# Binder contacts along the strands of a Solitalea DUF4468 protein

The starting design is a 66-residue minibinder that lays three helices and their loops against a DUF4468 domain-containing protein from Solitalea, mostly across its strands.

Target sequence: MIKKYCITLKRIAMKKLVISLTGGLFFYLSLINSSNAQVILPEVTVTGSNSYITLNEKLYKTFNHIFKEASDIKWYGVDKNFVAKFMMNEQKNQVAFTKNGTMIYHLTYGFEKNLPKDVRAQVKRRYFDYTIMSVVNLKQDNRNIWLINLHDAVNIIGLRVEDGSMDEMEKYFKQTNEAVAAYK

Starting binder: MDDDFFDDELLDELADVMDDTIPIKMIIKVVRYLQLKQSGLNPELEKKYEKRIRKEIEKLKEKRKQ

Co-folded model of the target and the binder:
């Protein structure tokens, strides 16, 4: 059951419970809780402008049900779809929703340490001389895809790993002022 | 926190024109661009990817109007 917020509750209840004497604060908080709270809907930044709208309640409830531990949440949108950018489990996350609450995609941004052990082992087995620069986990529907950026002294490689299958999507040379002409 | 990775507008623009049926490959293309941009290892290729992705997004916007 999702508890609705009141503007005054988040300033008073959360900070003062730690400090106050039990009897007095408990009675004060009981009086605050007896006031019915309105749902405080987050502000949505309209992409490409300086204007804002209010997030719809259905999407807000859907998001909070799925991502219960999300923090630093920022909402963006223009017309039909909304993007949430947030922190969860010390990783940056980005999720796109339709206005009806259907998830379009979920991205989790990370590094080598965030790879599952089996995926990391698979990459290291074939690319043992490469450095893993960045890792992005992409979820859509029932697909779970790892997008991995590798490099060595000369090359940049993009990998896709899904269900034990590894594809080398791209391999390019690094660009430097000294080396660009030699390796294009 | 590295906010440059989150604040790039291409994913937001793609998300705005997508529905639940648009191919995952467009998401992958934008993520690859962001990874390349973050690395800074090939600025010329980064610009080429951005140009191509923006053209594809414009195609999706035109299909939405129809």
């Amino acid at each position: 059951m999702i508890k609705k917020y009141c503007i005054t509750l988040k300033r008073i209840a959360m900070k003062k419970l730690v400090i106050s004497l039990t009897g007095g604060l408990f009675f004060y908080l009981s009086l605050i809780n007896s006031s019915n709270a309105q749902v405080i809907l987050p502000e949505v930044t309209v992409t490409g402008s300086n204007s804002y709208i209010t997030l719809n309640e259905k999407l807000y409830k859907t998001f909070n049900h799925i991502f219960k531990e999300a923090s630093d949440i920022k909402w963006y949108g223009v017309d039909k779809n909304f993007v949430a950018k947030f922190m969860m489990n010390e990783q940056k996350n980005q999720v796109a929703f339709t206005k009806n609450g259907t998830m379009i995609y979920h991205l989790t941004y990370g590094f080598e340490k965030n790879l599952p052990k089996d995926v990391r082992a698979q990459v290291k087995r074939r690319y043992f001389d490469y450095t893993i620069m960045s890792v992005v986990n992409l979820k859509q529907d029932n697909r779970n895809i790892w997008l991995i950026n590798l490099h060595d002294a000369v090359n940049i490689i993009g990998l896709r790993v899904e269900d034990g299958s590894m594809d080398e999507m791209e391999k390019y040379f690094k660009q430097t002022n000294e080396a660009v002409a030699a390796y294009k | 926190m590295d906010d440059d990775f989150f604040d790039d507008e291409l994913l937001d623009e793609l998300a705005d024109v997508m529905d639940d049926t648009i191919p995952i490959k467009m998401i992958i293309k934008v993520v690859r661009y962001l990874q390349l941009k973050q690395s800074g290892l090939n600025p010329e290729l980064e610009k080429k990817y951005e140009k191509r992705i923006r053209k594809e997004i414009e195609k999706l916007k035109e299909k939405r109007k129809q």

The binder's N-terminal loop sits near target K85 and Y109, and helix 1 lies over target Y105. Helix 2 sets I27, I28 and V31 on a hydrophobic stretch including target V136, L138 and L147. The next loop and helix 3 reach target E170 through Q175.

All structures and binding outcomes here come from computation, and none has been measured.

## Helix 2 and its neighbors

Trial 1 makes Q35M and N42P, and performs about level with the starting design in silico. Binder Q35 hydrogen bonds to target S134 and the L147 backbone. Methionine trades those bonds for wider packing, including target V135 and I148, and a backbone bond to N149. Proline at 42 loses the bond to the target's F173 backbone. Gains and losses may cancel, and neither mutation is kept.

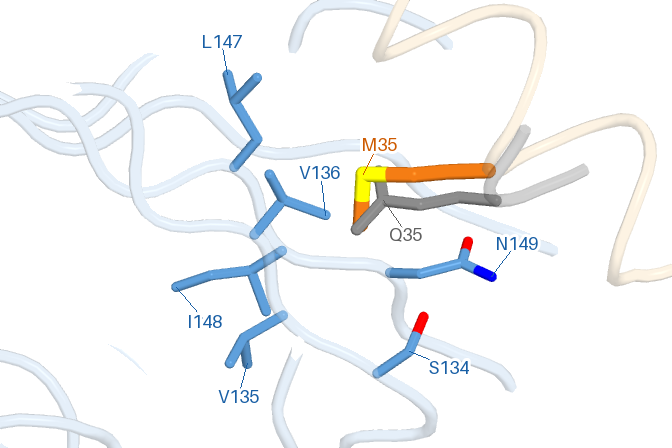
Q35M near target S134, V136, L147 and N149, with the old side chain gray, the new one orange and target residues blue. The close-ups each come from a single predicted structure, whose polar contacts are dashed; the text counts only contacts that most of the models share.

Trial 2, with M18A, I24L and L45A, underperforms the starting design in silico. Leucine at 24 retains the isoleucine's contacts and adds target I145. The alanines both shed aromatic partners, target Y105 at position 18 and target Y172 at position 45. Lost packing could be the cost, though no single mutation can be blamed.

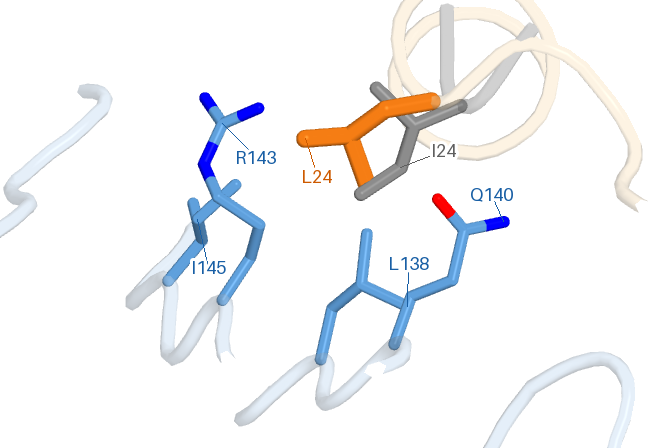
I24L beside target L138, Q140, R143 and I145.

Trial 3 combines A15L, M18A and I24T, which together are expected to help. On helix 1, leucine reaches beyond target Y105 to V78, A96 and I104, while A18 makes no lasting contact. On helix 2, threonine replaces packing with hydrogen bonds to target Q140 and R143. Plausibly, leucine fills a hydrophobic space that alanine leaves open and the hydroxyl suits its polar neighbors. All three carry forward into the best design so far.

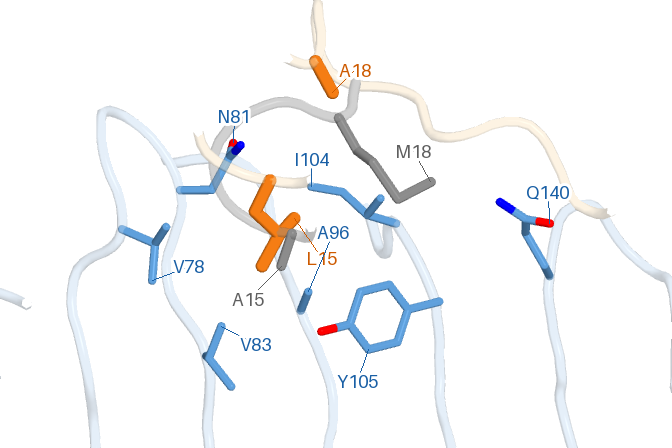
A15L and M18A with target V78, N81, A96, I104 and Y105.

In trial 4, T24L and R32F are expected to make little difference. Leucine gives up the threonine's hydrogen bonds to pack on target L138, Q140, R143 and I145. Phenylalanine loses the arginine's salt bridge to target E170 and bond to N149, but covers L147, G158 and L159. Nonpolar contact seems to compensate for the polar bonds without surpassing them, and the design stays unchanged.

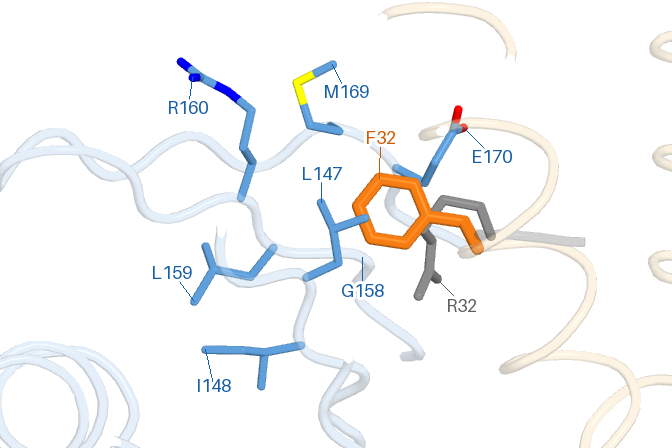
R32F among target L147, G158, L159, M169 and E170.

## The N-terminal loop and the end of helix 2

Trial 5 introduces F5V and F6L, and roughly ties the best design so far in silico. Beforehand, binder F5 rests on target K92 and F6 only grazes target K85. Neither smaller replacement holds a contact. The loosely attached loop probably has little to lose here, and both phenylalanines stay.

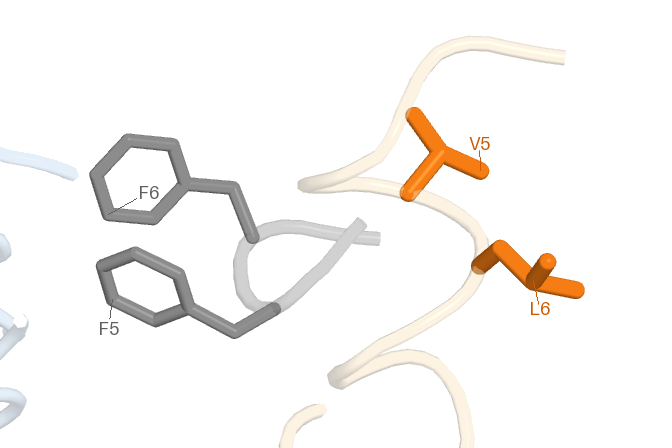
F5V and F6L with the old binder laid onto the new pose, where no target residue is close enough to draw.

With F5I and Q38E, trial 6 outperforms the best design so far in silico. Position 5 moves from target K92 to Y109, whose ring suits a branched hydrophobic side chain. E38 just brushes target S134, where the glutamine had no stable partner. Elsewhere, binder F6 picks up target N93, and binder D12 gains a hydrogen bond and packing with target Y76. The benefit may come from reseating this end of the binder. Both mutations are kept.

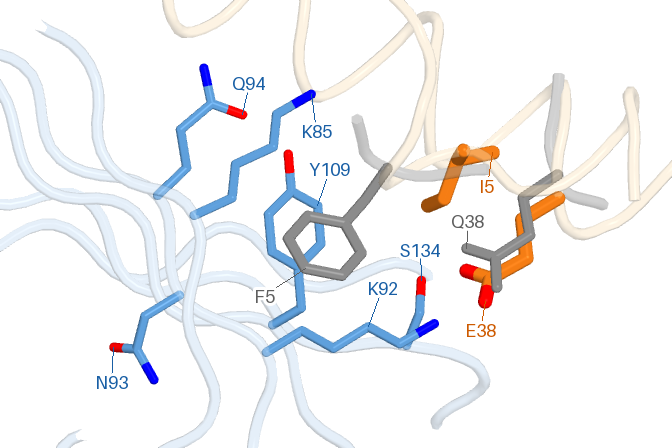
F5I and Q38E with target K85, K92, Y109 and S134.

Trial 7 tries D20S, S39N and L45E, a set expected to hurt. N39 leaves target M133 to bond with N149 and pack on I156. Serine at 20 loses target T98, and glutamate at 45 only skims target Y172, which the leucine packed against. As in trial 2, removing L45 accompanies a setback, suggesting that the ring prefers a substantial nonpolar partner.

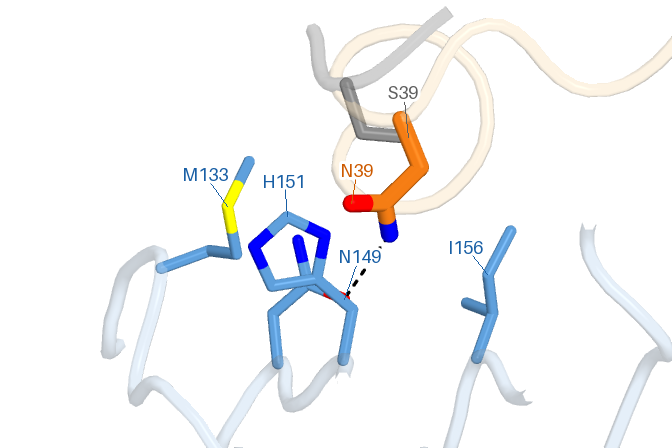
S39N near target M133, N149, H151 and I156.

## The middle of helix 2 and its flanks

L11F and Q35M make up trial 8, which underperforms in silico. Phenylalanine keeps the leucine's contact with target Y105 and adds L107. Methionine again packs broadly but forfeits the glutamine's bonds to target S134 and the L147 backbone. Binder D12 also loses target Y76 and V78, so the added packing may not repay what is disturbed.

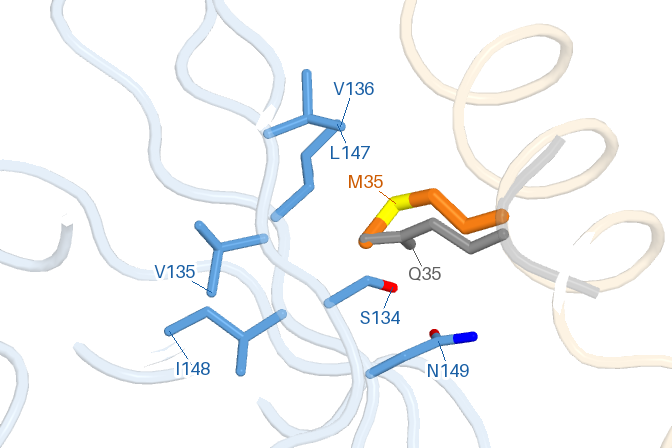
Q35M against target S134, V135, V136, L147, I148 and N149.

Trial 9 brings together T21N, Q35M and S39N, and is expected to hurt binding. Position 21 has no lasting contact either way, and N39 packs on target M133 just as serine does. M35 again lacks the glutamine's side-chain bonds. Nearby, binder L41 comes away from target M133, H151 and I156, which could account for part of the decline.

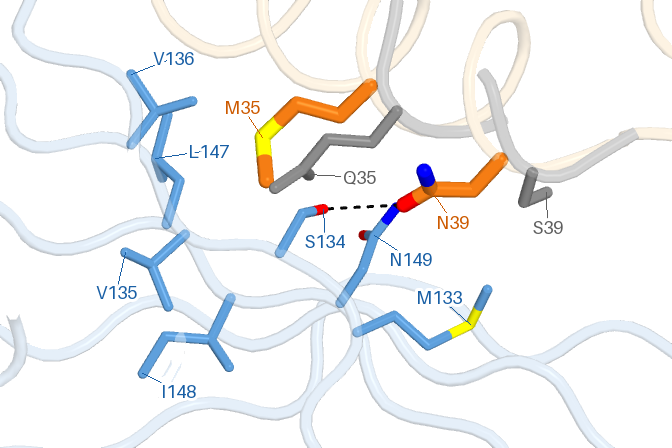
Q35M and S39N with target M133, S134, V136, L147 and N149.

Trial 10 applies Q35M and N42P to the best design so far, and the result underperforms in silico. Methionine offers packing alone, while proline gives up the asparagine's bonds to target Q175 and the F173 backbone. The same pair was neutral in trial 1, so context matters. This time, M35 makes no backbone bond to target N149, and there is a bond from binder D12 to target Y76 to lose.

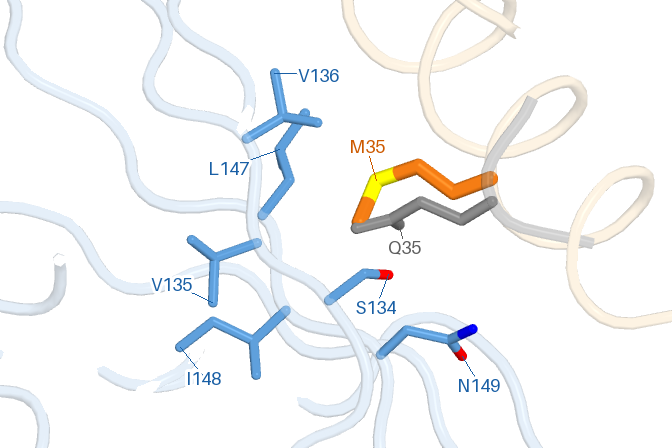
Q35M alongside target S134, V135, V136, L147 and N149.

## Helix 1 and the surrounding loops

Trial 11 pairs L11F with L15F and underperforms by a wide margin in silico. F11 extends from target Y105 to Q94 and L107, but F15 loses the leucine's contact with target I104. The bonds from binder D12 to target Y76 and binder D19 to target N81 also disappear. Two rigid rings a turn apart may be too bulky for helix 1 to sit as before.

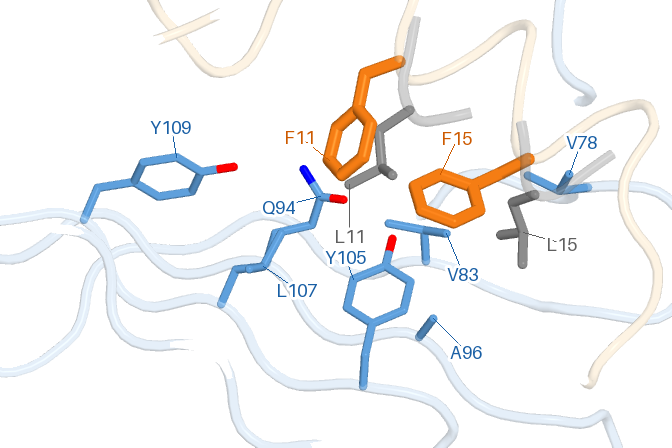
L11F and L15F over target V78, Q94, Y105 and L107.

In trial 12, F6L, D20R and E44D are expected to hurt. Binder F6, by now well seated, packs on target K85, K92, N93 and Y109, and leucine retains all but N93. Arginine at 20 abandons the aspartate's contacts with target T98 and I104. D44 bonds to target Q175, which the glutamate hardly reached, but that apparently fails to offset the losses.

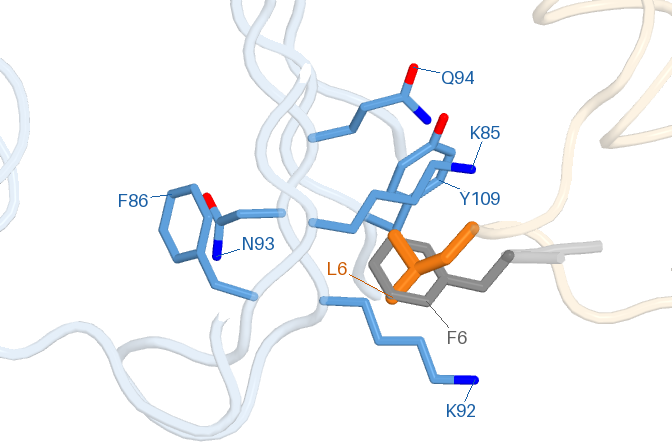
F6L near target K85, K92, N93 and Y109.

Trial 13 tests L11I and L36R, which are expected to hurt a great deal. Isoleucine loses target Y105 and only grazes Q94 and Y109, while binder F6 loses its backbone bond to target K85. R36 looks favorable locally, keeping target Y172 and adding a hydrogen bond to it and a salt bridge to E170. Suspicion therefore falls on position 11, where branching closer to the backbone may spoil the fit, although that mutation is not tested alone.

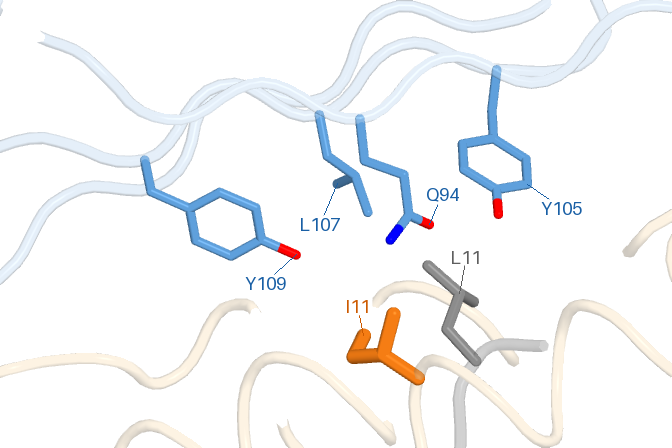
L11I with target Q94, Y105, L107 and Y109.

Trial 14, carrying L15P, V31S and N42S, underperforms severely in silico. Proline loses the leucine's packing on target V78, I104 and Y105, and tends to disrupt helices. Serine at 31 scarcely reaches the hydrophobic patch of target L107, V136 and L147 that valine covers. Serine at 42 loses the bonds to target F173 and Q175. Any of these could contribute.

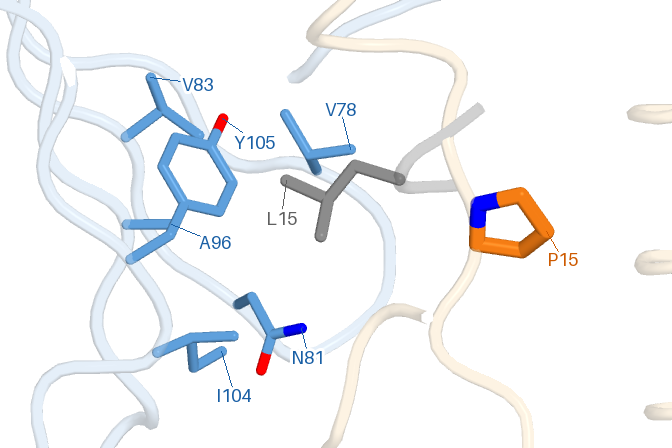
L15P facing target V78, A96, I104 and Y105.

## Contacts on either side of the central patch

Trial 15 substitutes L36F and L41F, and is expected to hurt. F36 keeps target Y172 and adds E170. F41 retains the leucine's packing on target M133, H151, I156 and K174, and gains a backbone bond with Q175. These contacts do not explain the outcome.

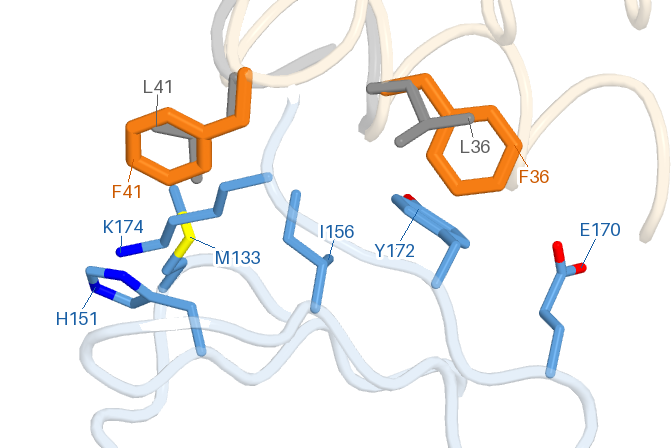
L36F and L41F with target M133, H151, I156, E170, Y172 and K174.

With D12Y and D19E, trial 16 underperforms in silico. Tyrosine spreads onto target T47, V83 and K85, bonding to K85 in place of Y76. The longer glutamate at 19 loses the aspartate's salt bridge to target K80 and hydrogen bond to N81. Charge is unchanged there, so side-chain reach seems to matter.

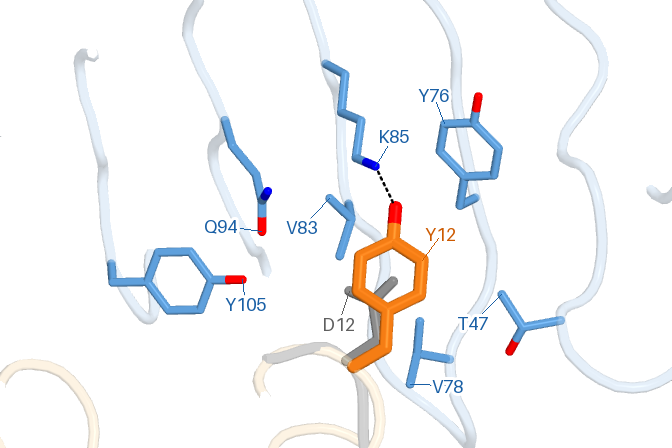
D12Y among target T47, Y76, V78, V83 and K85.

Trial 17 makes T24I and N42S, a combination expected to hurt. Isoleucine swaps the threonine's hydrogen bond to target Q140 for packing on L138, Q140, R143 and I145. Serine loses the asparagine's bonds to target F173 and Q175 and finds no replacement. Since a nonpolar residue at 24 was tolerated in trial 4, position 42 may matter more, but the effects are not separated.

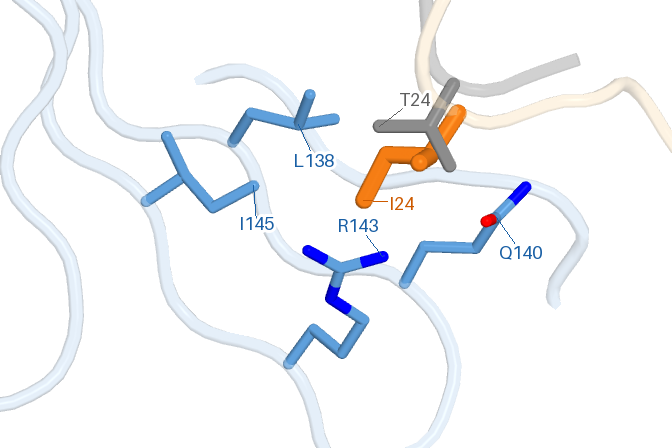
T24I next to target L138, Q140, R143 and I145.

## The complete interface

The best design overall comes from trial 6 and carries F5I, A15L, M18A, I24T and Q38E. It far outperforms the starting design in silico, and its interface is predicted with confidence.

Final binder: MDDDIFDDELLDELLDVADDTIPTKMIIKVVRYLQLKESGLNPELEKKYEKRIRKEIEKLKEKRKQ

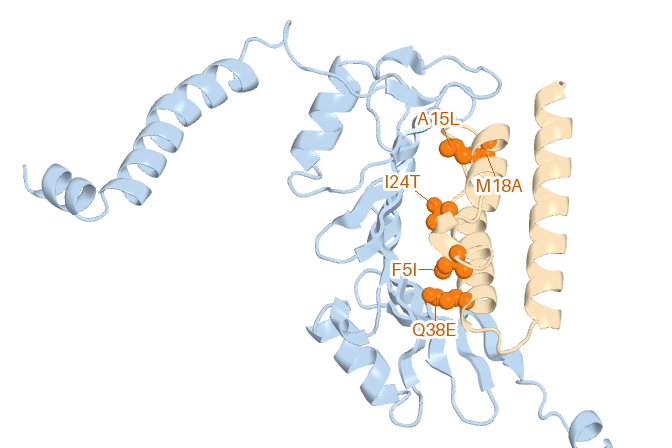
The final complex, with the target pale blue, the binder pale orange and side chains that differ from the start as orange spheres.

Every trial changes several residues, so preferences at single positions are inferences. The predictions favor medium-sized hydrophobic side chains across the target's strands: binder L11 and L15 at target Y105, and binder I27, I28 and V31 over target L138, L147 and V136. At the ends, they favor binder I5 and F6 at target Y109, binder L41 at target M133 and I156, and binder L36 and L45 at target Y172.

Around that packing, the favored design uses polar side chains of the right length. Binder D12 bonds to target Y76, D19 to target K80 and N81, T24 to target Q140, Q35 to target S134 and the L147 backbone, and N42 to target Q175 and the F173 backbone. Positions 24 and 32 appear able to accept nonpolar residues, though without gain.

The predictions argue against aromatic bulk or proline on helix 1's contact face, isoleucine at 11, serine at 31, small or charged residues at 45, and surrendering the hydrogen bonds at 35 and 42. Extra contacts at a mutated site often accompany a poorer predicted result, so check what the rest of the binder gives up.